The target is a peptidoglycan binding-like domain-containing protein from Streptomyces.

Target sequence: MSPGEWMPRTVIIAPANTAEREAVKTAQRALRLPETGDMDNATKAALRGVQNLFKLPVTGVLDRATAEALDRLRPPSLRE

Starting binder, a 69-residue minibinder: MTRGDREFKEVFDEMMRRKIENPSDYYIARLREAVRRNFRDDGVELSERRLDEQVEFHVEAYQRYLAMQ

Backbone model:
């Protein structure tokens, strides 16, 4: 998946379609959490930590800025 | 802002101010408590192993963020 294509076009509070579920799974993989595809409480907690680090609004929801931060945290040369 | 959010902010801000690349046990312990608090604020009680994994993630995230500066 190219950078940015997985990122949500809108804020994901609760995924409403397959594309949003896949974005949540991608975020969960980056956060080292189970890839449930659901915006569960564990995912929200981990998102707040990343938002805090990147000086973003600490909301616990998956917006574009948060997705960009997560994308920058992925190893650029390796997938696992 | 929740208590976990405040603790995260304080630890990250101090480490960044001091340019700490490899957090000592003191900072790791502070991050661990912030992670535990963050998850508890959302009603999630992590096992010790899951907590260790999240602390490791946040330490590595911090190190990557610092390298971007």
């Amino acid at each position: 998946m190219s950078p940015g294509e997985w990122m949500p076009r809108t804020v994901i509070i609760a995924p409403a379609n397959t594309a949003e579920r896949e974005a949540v799974k991608t975020a969960q993989r980056a956060l080292r959490l189970p890839e449930t595809g659901d915006m569960d409480n564990a995912t929200k907690a981990a998102l707040r930590g990343v938002q805090n680090l990147f000086k973003l609004p600490v909301t616990g929801v998956l917006d574009r800025a948060t997705a960009e931060a997560l994308d920058r945290l992925r190893p650029p040369s390796l997938r696992e | 802002m929740t208590r976990g959010d405040r603790e995260f902010k304080e630890v990250f801000d101090e480490m960044m101010r001091r340019k700490i690349e490899n957090p000592s046990d003191y900072y790791i312990a502070r991050l661990r408590e912030a992670v535990r608090r963050n998850f508890r604020d959302d009603g999630v009680e992590l096992s010790e192993r899951r907590l260790d994994e999240q602390v490791e993630f946040h330490v590595e995230a911090y190190q990557r963020y610092l390298a971007m500066q």

All structures and binding changes here are computed predictions, and none comes from a lab measurement.

The binder's F39, in helix 2, rests on the target's A42, A45 and A46, while its E56, in helix 3, grazes the target's R32. Do the mutations F39->H and E56->R damage predicted binding? They don't; it improves, and both are carried forward. H39 still covers A42 and A45, and helix 3 gains contacts with the target's L33 and A46, although the binder's N38 loses its hydrogen bonds. R56 puts a positive charge near R32, so the gain may owe more to the smaller ring at position 39 letting the helices settle.

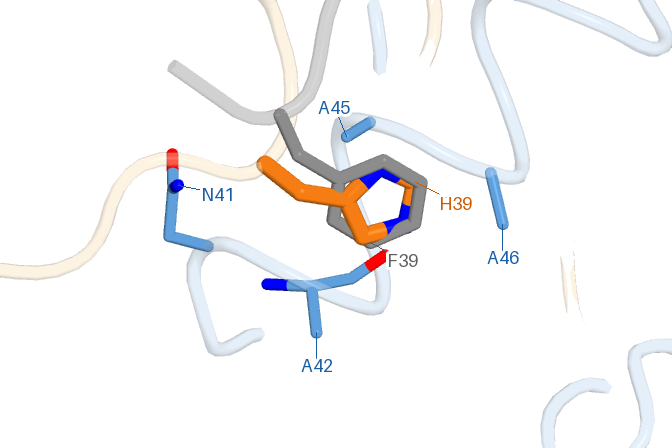
F39->H beside the target's N41, A42, A45 and A46, with the old side chain gray, the new one orange and target residues blue. The close-ups each come from a single predicted structure, whose polar contacts are dashed; the text goes by what most predictions agree on, which may be fewer bonds.

In helix 1, D5 forms a salt bridge with the target's R48 and touches N52 and V58; in helix 3, R64 lies against the target's L73. Is the interaction likely to be reinforced by D5->G and R64->K? No, it is likely undermined. K64 keeps the L73 contact and adds a hydrogen bond to its backbone. Glycine gives up the salt bridge and tends to loosen helices, making it the likelier cause.

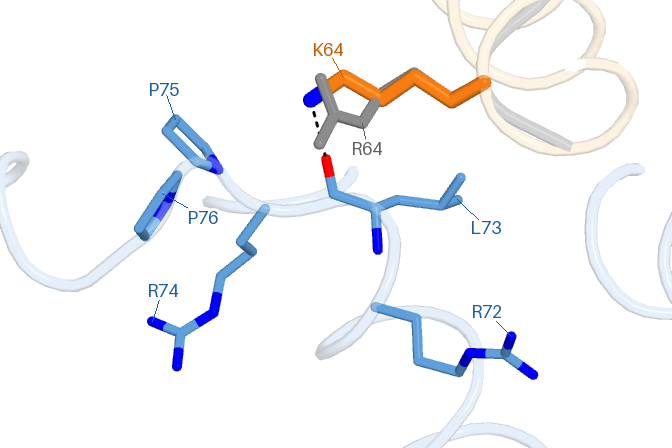
R64->K beside target residues R72 to P76.

R40, in helix 2, has no lasting target contact, while Q54, in helix 3, hydrogen-bonds to the backbone of the target's L31 and touches L33. Is the variant with R40->Y and Q54->E a predicted improvement or a regression against the best design so far? A large regression. Y40 makes no lasting contact either, and E54 only brushes the target's A42 and A45. Glutamate cannot donate a hydrogen bond as glutamine does, which may explain the drop.

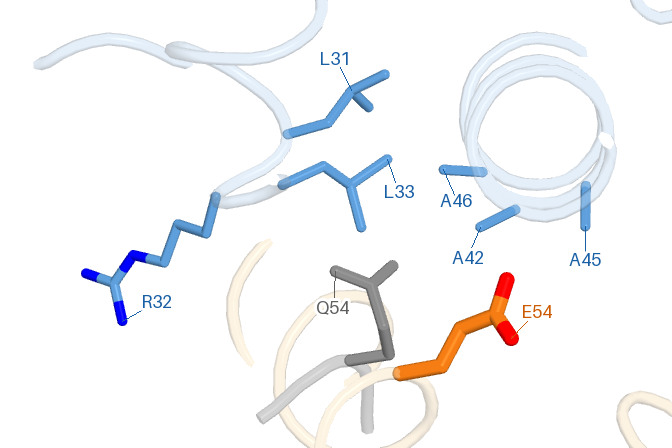
Q54->E among the target's L31, R32, L33, A42, A45 and A46.

T2, near the binder's N-terminus, just reaches the target's R48, and D41, in helix 2, has no regular partner on the target. With T2->S and D41->E, does the binder outperform the best design so far in predicted binding? No, they perform alike, and neither mutation is kept. The contacts stay the same, as one might expect of conservative changes outside the main interface.

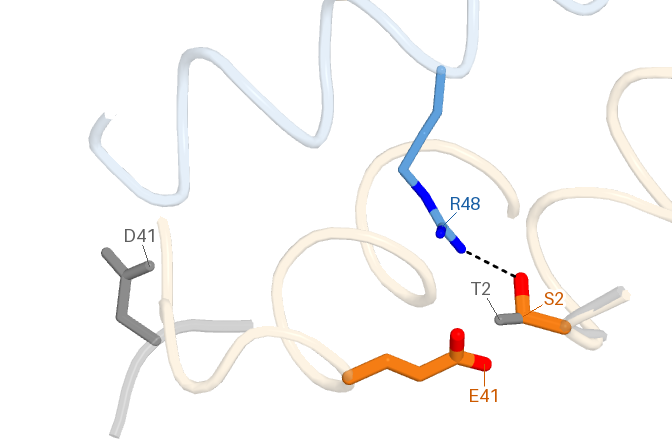
T2->S and D41->E with the target's R48, the old binder laid onto the new pose.

K9, in helix 1, shares a backbone hydrogen bond with the target's N52, and H58, in helix 3, sits against the target's A46 and G49. After K9->I and H58->D, how well does this binder bind? Probably far less well than before. No reliable bound arrangement emerges, so there are no new contacts to read. One plausible cause is the cost of burying aspartate's charge against a small, nonpolar patch.

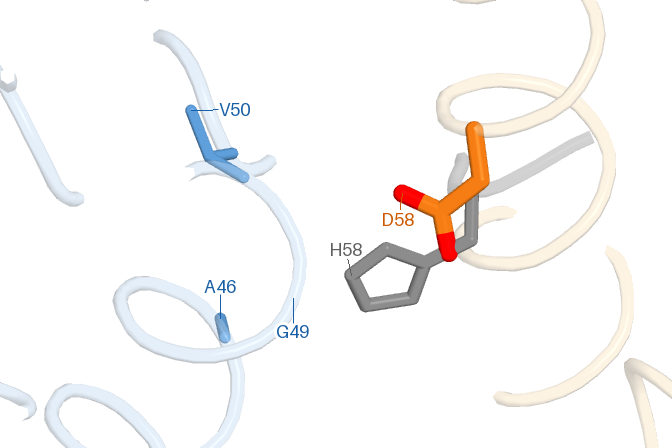
H58->D beside the target's A46, G49 and V50.

Two aromatic residues in helix 3 face the target: F57 contacts its L31, R32 and V50, and Y65 its L53 and F54. Do F57->L and Y65->R render the modelled binder less effective? Yes, much less. L57 no longer reaches V50, and R65 stays against L53 and F54 but brings a charge to that hydrophobic surface. Either change could be responsible.

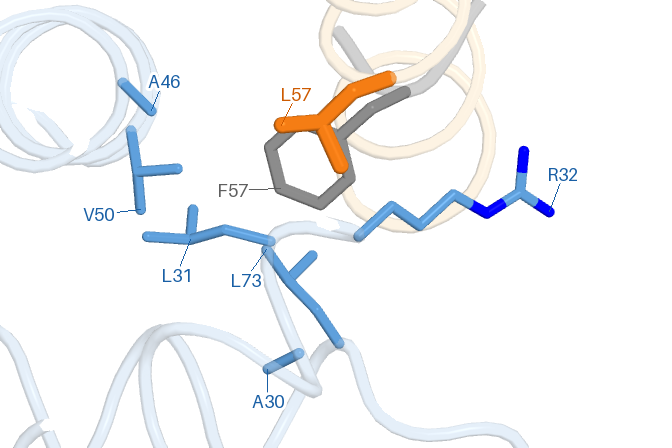
F57->L among the target's A30, L31, R32, A46, V50 and L73.

F12, in helix 1, leans on the target's N52 and L53, and R50, in helix 3, on the target's P34. Do F12->M and R50->Y damage predicted binding? They don't; it is stable, and the best design so far stays in place. M12 only skims L53, while Y50 shifts to the target's L33 and the binder's Q54 gains a hydrogen bond to the target's R32 backbone. Both positions may be tolerant, or a loss and a gain may cancel.

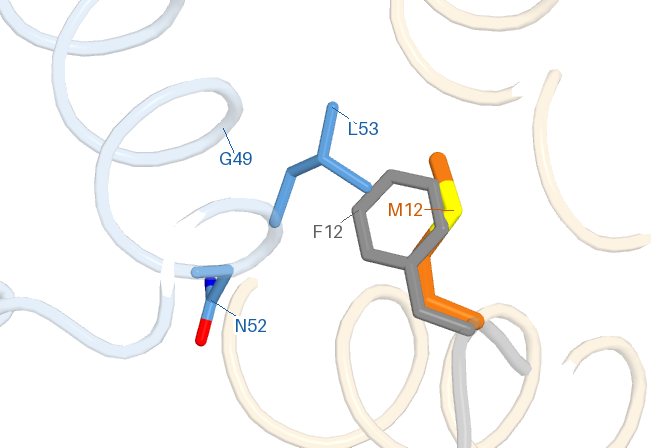
F12->M beside the target's G49, N52 and L53.

N38, in helix 2, lightly touches the target's A45, and Y65 covers the target's L53 and F54. Are N38->H and Y65->I likely to reinforce the interaction? No, they likely undermine it severely. H38 gains a backbone hydrogen bond with the target's R48, and I65 keeps both of tyrosine's partners, but the binder's neighbouring Y62 loses L53. A short, branched side chain may be a poor substitute for a broad ring here.

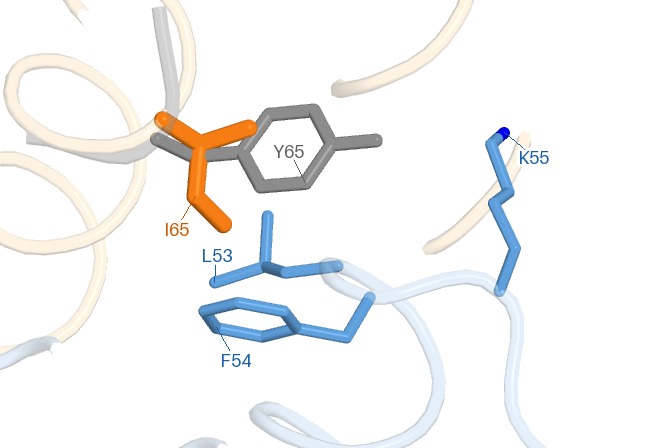
Y65->I beside the target's L53, F54 and K55.

F8, in helix 1, lies over the target's G49 and N52, and F57 fits against the target's L31, R32 and V50. Is adding a hydroxyl to each, with F8->Y and F57->Y, a predicted improvement or a regression? A regression. Both rings keep their partners, so the contacts don't explain it. A hydroxyl may be crowded or left without a hydrogen bond partner.

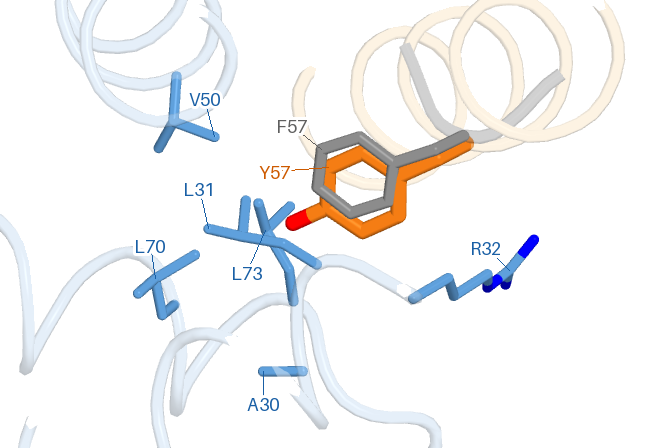
F57->Y among the target's A30, L31, R32, V50, L70 and L73.

Y62, in helix 3, presses on the target's L53, while F57 meets the target's L31, R32 and V50. Is the variant with F57->Y and Y62->S predicted to outperform the best design so far? No, it underperforms. Y57 again keeps its contacts, and S62 hardly reaches L53. The lost hydrophobic cover could matter, though two setbacks sharing F57->Y also cast suspicion on that hydroxyl.

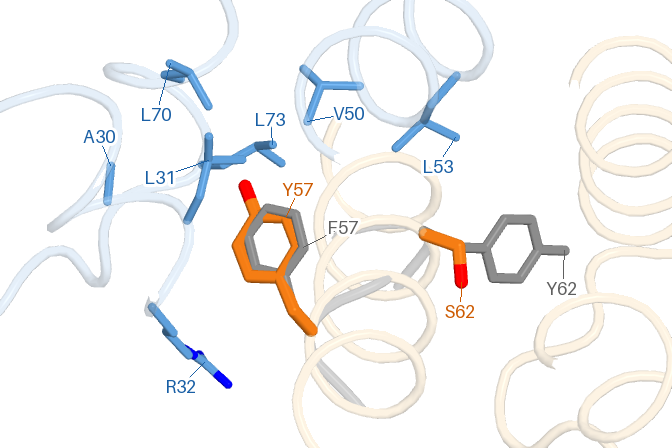
F57->Y and Y62->S with the target's A30, L31, R32, V50, L53, L70 and L73.

In the best design so far, D42, in helix 2, has no lasting target contact, and E60, in helix 3, forms a salt bridge with the target's R32. After D42->N and E60->D, how well does this binder bind? Probably better than before, and both mutations are carried forward. N42 makes a backbone hydrogen bond with the target's N41 and rests on A45, which the binder's N38 now also engages. D60 keeps the salt bridge and packs against R32. A neutral amide may suit the alanine-rich surface and a shorter acid may hold R32 more snugly, but their shares cannot be separated.

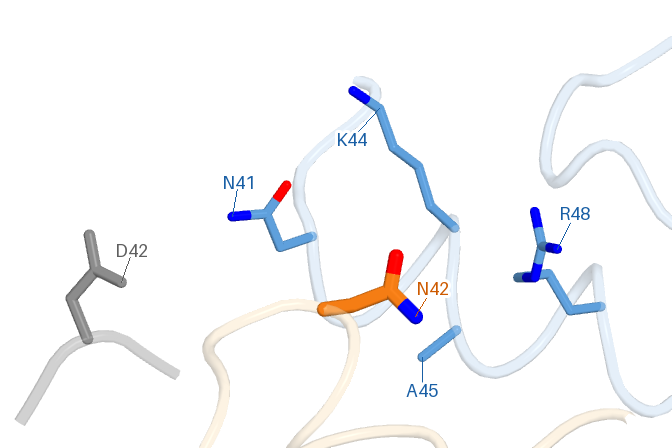
D42->N beside the target's N41, K44, A45 and R48, the old binder laid onto the new pose.

R50 touches the target's P34, and F57 nestles against the target's L31, R32 and V50. Do R50->K and F57->N make the binder less effective in the prediction? Yes, far less, and it no longer finds a convincing position on the target. Since position 50 accepted tyrosine earlier, replacing a hydrophobic ring with a small polar amide at 57 is the likelier cause.

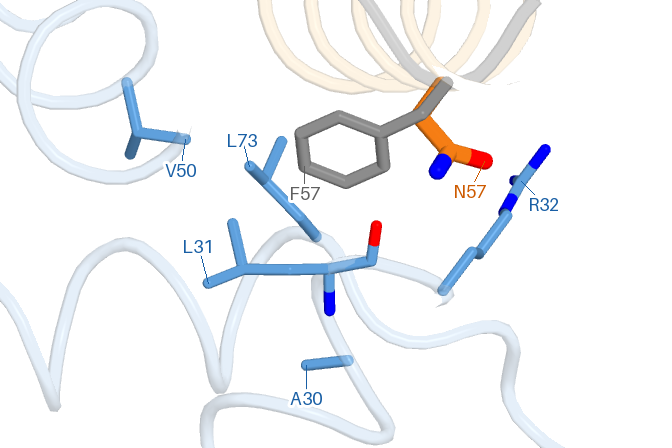
F57->N with the target's A30, L31, R32, V50 and L73, the variant laid onto the earlier design's pose.

The binder's F12 and Y62 both rest on the target's L53. Do F12->W and Y62->I damage predicted binding? They do; it suffers badly. Both new residues touch L53, and W12 even hydrogen-bonds to its backbone, but the binder's D5 and K9 lose their hydrogen bonds with the target's N52. The bulkier tryptophan may displace helix 1, or isoleucine may fill the space at 62 poorly.

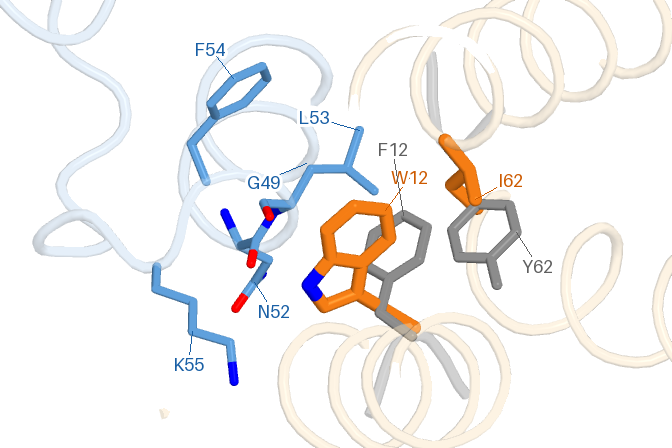
F12->W and Y62->I with the target's G49, N52, L53, F54 and K55.

D5 pairs with the target's R48 and shares a backbone hydrogen bond with N52, while Y65 lies on the target's L53 and F54. Is the interaction likely to be reinforced by D5->L and Y65->N? No, it is likely greatly weakened. L5 touches R48 without a salt bridge, and the binder's F8 and K9 lose their target contacts. N65 retains its partners but offers little nonpolar surface, so the binder probably loses grip in both places.

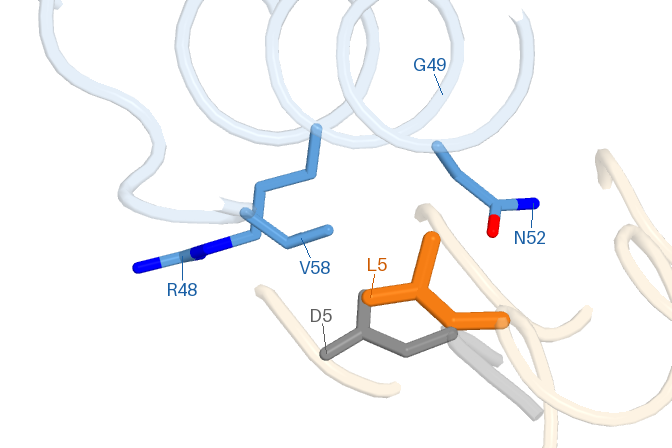
D5->L beside the target's R48, G49, N52 and V58.

F57 contacts the target's L31, R32 and V50, and M68, at the end of helix 3, contacts the target's F54 and R72. Are F57->G and M68->Q a predicted improvement or a regression? A large regression. G57 scarcely touches the target, and Q68 hydrogen-bonds to R72 but lets go of F54. The new polar contact apparently cannot make up for the hydrophobic packing lost at the two sites.

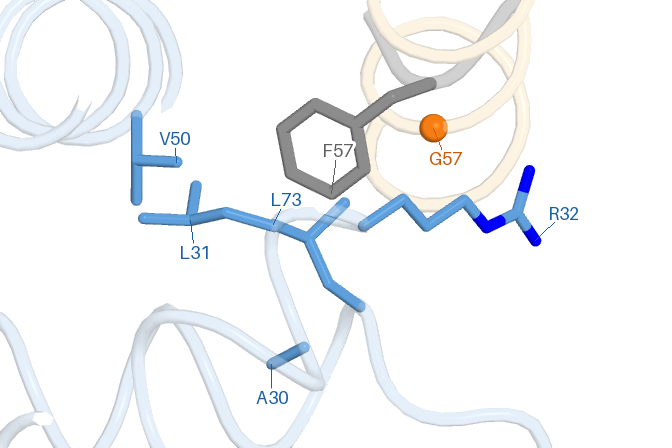
F57->G among the target's A30, L31, R32, V50 and L73.

K9 has its backbone hydrogen bond with the target's N52, and Y65 spans the target's L53 and F54. With K9->I and Y65->Q, is the binder expected to outperform the best design so far? No, it underperforms. I9 merely packs against N52, and the binder's D5 also loses its hydrogen bond there. Q65 keeps its partners, though perhaps with less cover than a ring gives. The complex still forms with I9, which points toward H58->D as the main problem in the earlier step with K9->I.

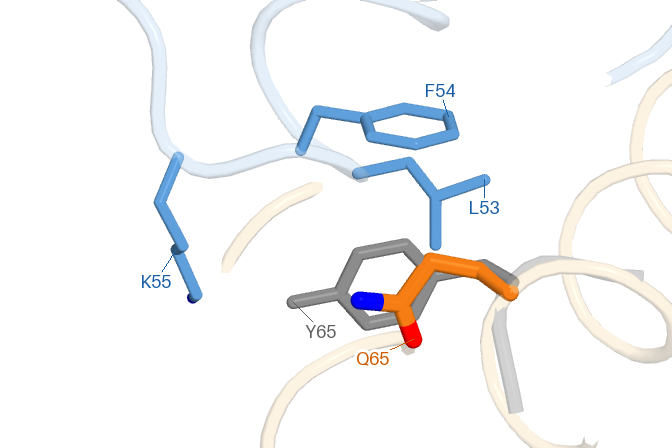
Y65->Q beside the target's L53, F54 and K55.

D5 engages the target's R48 and N52, and F57 the target's L31, R32 and V50. After D5->Q and F57->L, how well does this binder bind? Probably less well than before. Q5 adds a hydrogen bond to N52 and touches the target's V58, but cannot form a salt bridge with R48. L57 once more falls short of V50. Both the lost charge pair and the shallower fit may contribute.

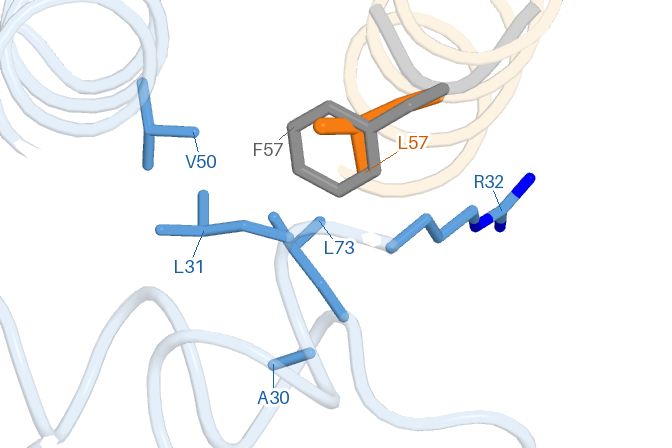
F57->L among the target's A30, L31, R32, V50 and L73.

D5 makes its salt bridge with the target's R48 and its hydrogen bond with N52, and V44, in the loop after helix 2, touches the target's N41 and A42. Do D5->E and V44->H render the modelled binder less effective? Yes, they do. E5 preserves both interactions and also reaches the target's V58, while H44 keeps valine's partners, so the contacts leave the drop unexplained. Charge alone may not suffice at position 5, or histidine may suit the loop poorly.

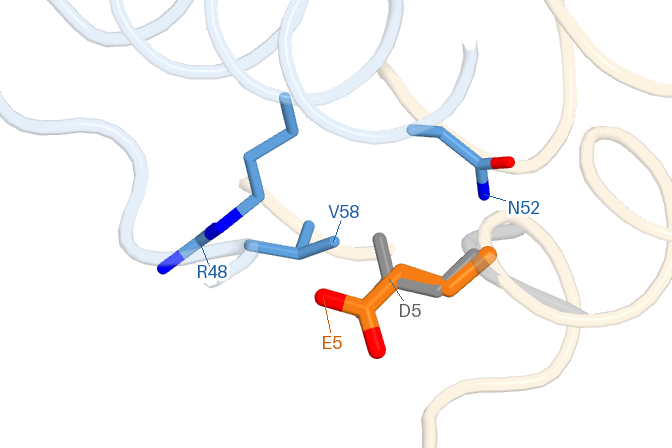
D5->E beside the target's R48, N52 and V58.

The best design overall carries F39->H, E56->R, D42->N and E60->D, and is predicted to bind better than the starting design, with a confidently modelled interface.

Final sequence: MTRGDREFKEVFDEMMRRKIENPSDYYIARLREAVRRNHRDNGVELSERRLDEQVRFHVDAYQRYLAMQ

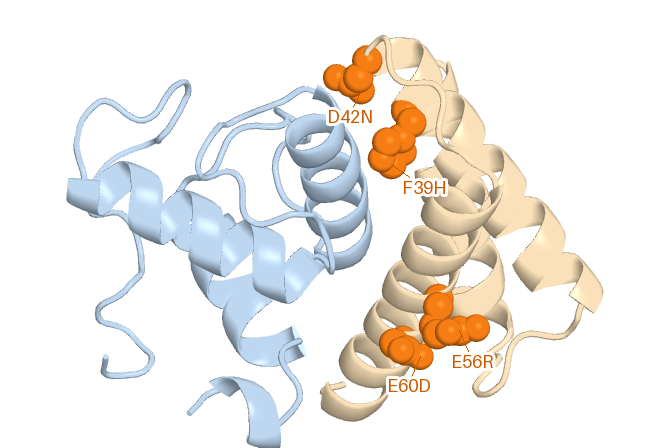
The whole final complex, with the target pale blue, the binder pale orange and side chains that differ from the start as orange spheres.

For this target, the predictions favor a hydrophobic centre bordered by well-placed polar contacts, though every step pairs two mutations and so each preference is an inference. Helix 3 carries much of the interface. It does best with phenylalanine at 57 against the target's L31, R32 and V50, and with tyrosines at 62 and 65 and methionine at 68 over the target's L53 and F54. Nearby, glutamine at 54 donates a hydrogen bond to the target's backbone, histidine at 58 lies against the target's G49, and aspartate at 60 pairs with the target's R32.

In helix 1, the predictions favor aspartate at 5 facing the target's R48, with F8 and K9 against the target's N52. In helix 2, they favor neutral, moderately sized residues, H39 and N42, along the target's N41, A42 and A45. Binder positions 2, 41 and 50 appear more forgiving, and 12 may accept methionine. The predictions argue against acids at 54 or 58, tryptophan at 12 combined with isoleucine at 62, and any of the replacements tried for D5, F57 or Y65, even those that keep the same contacts.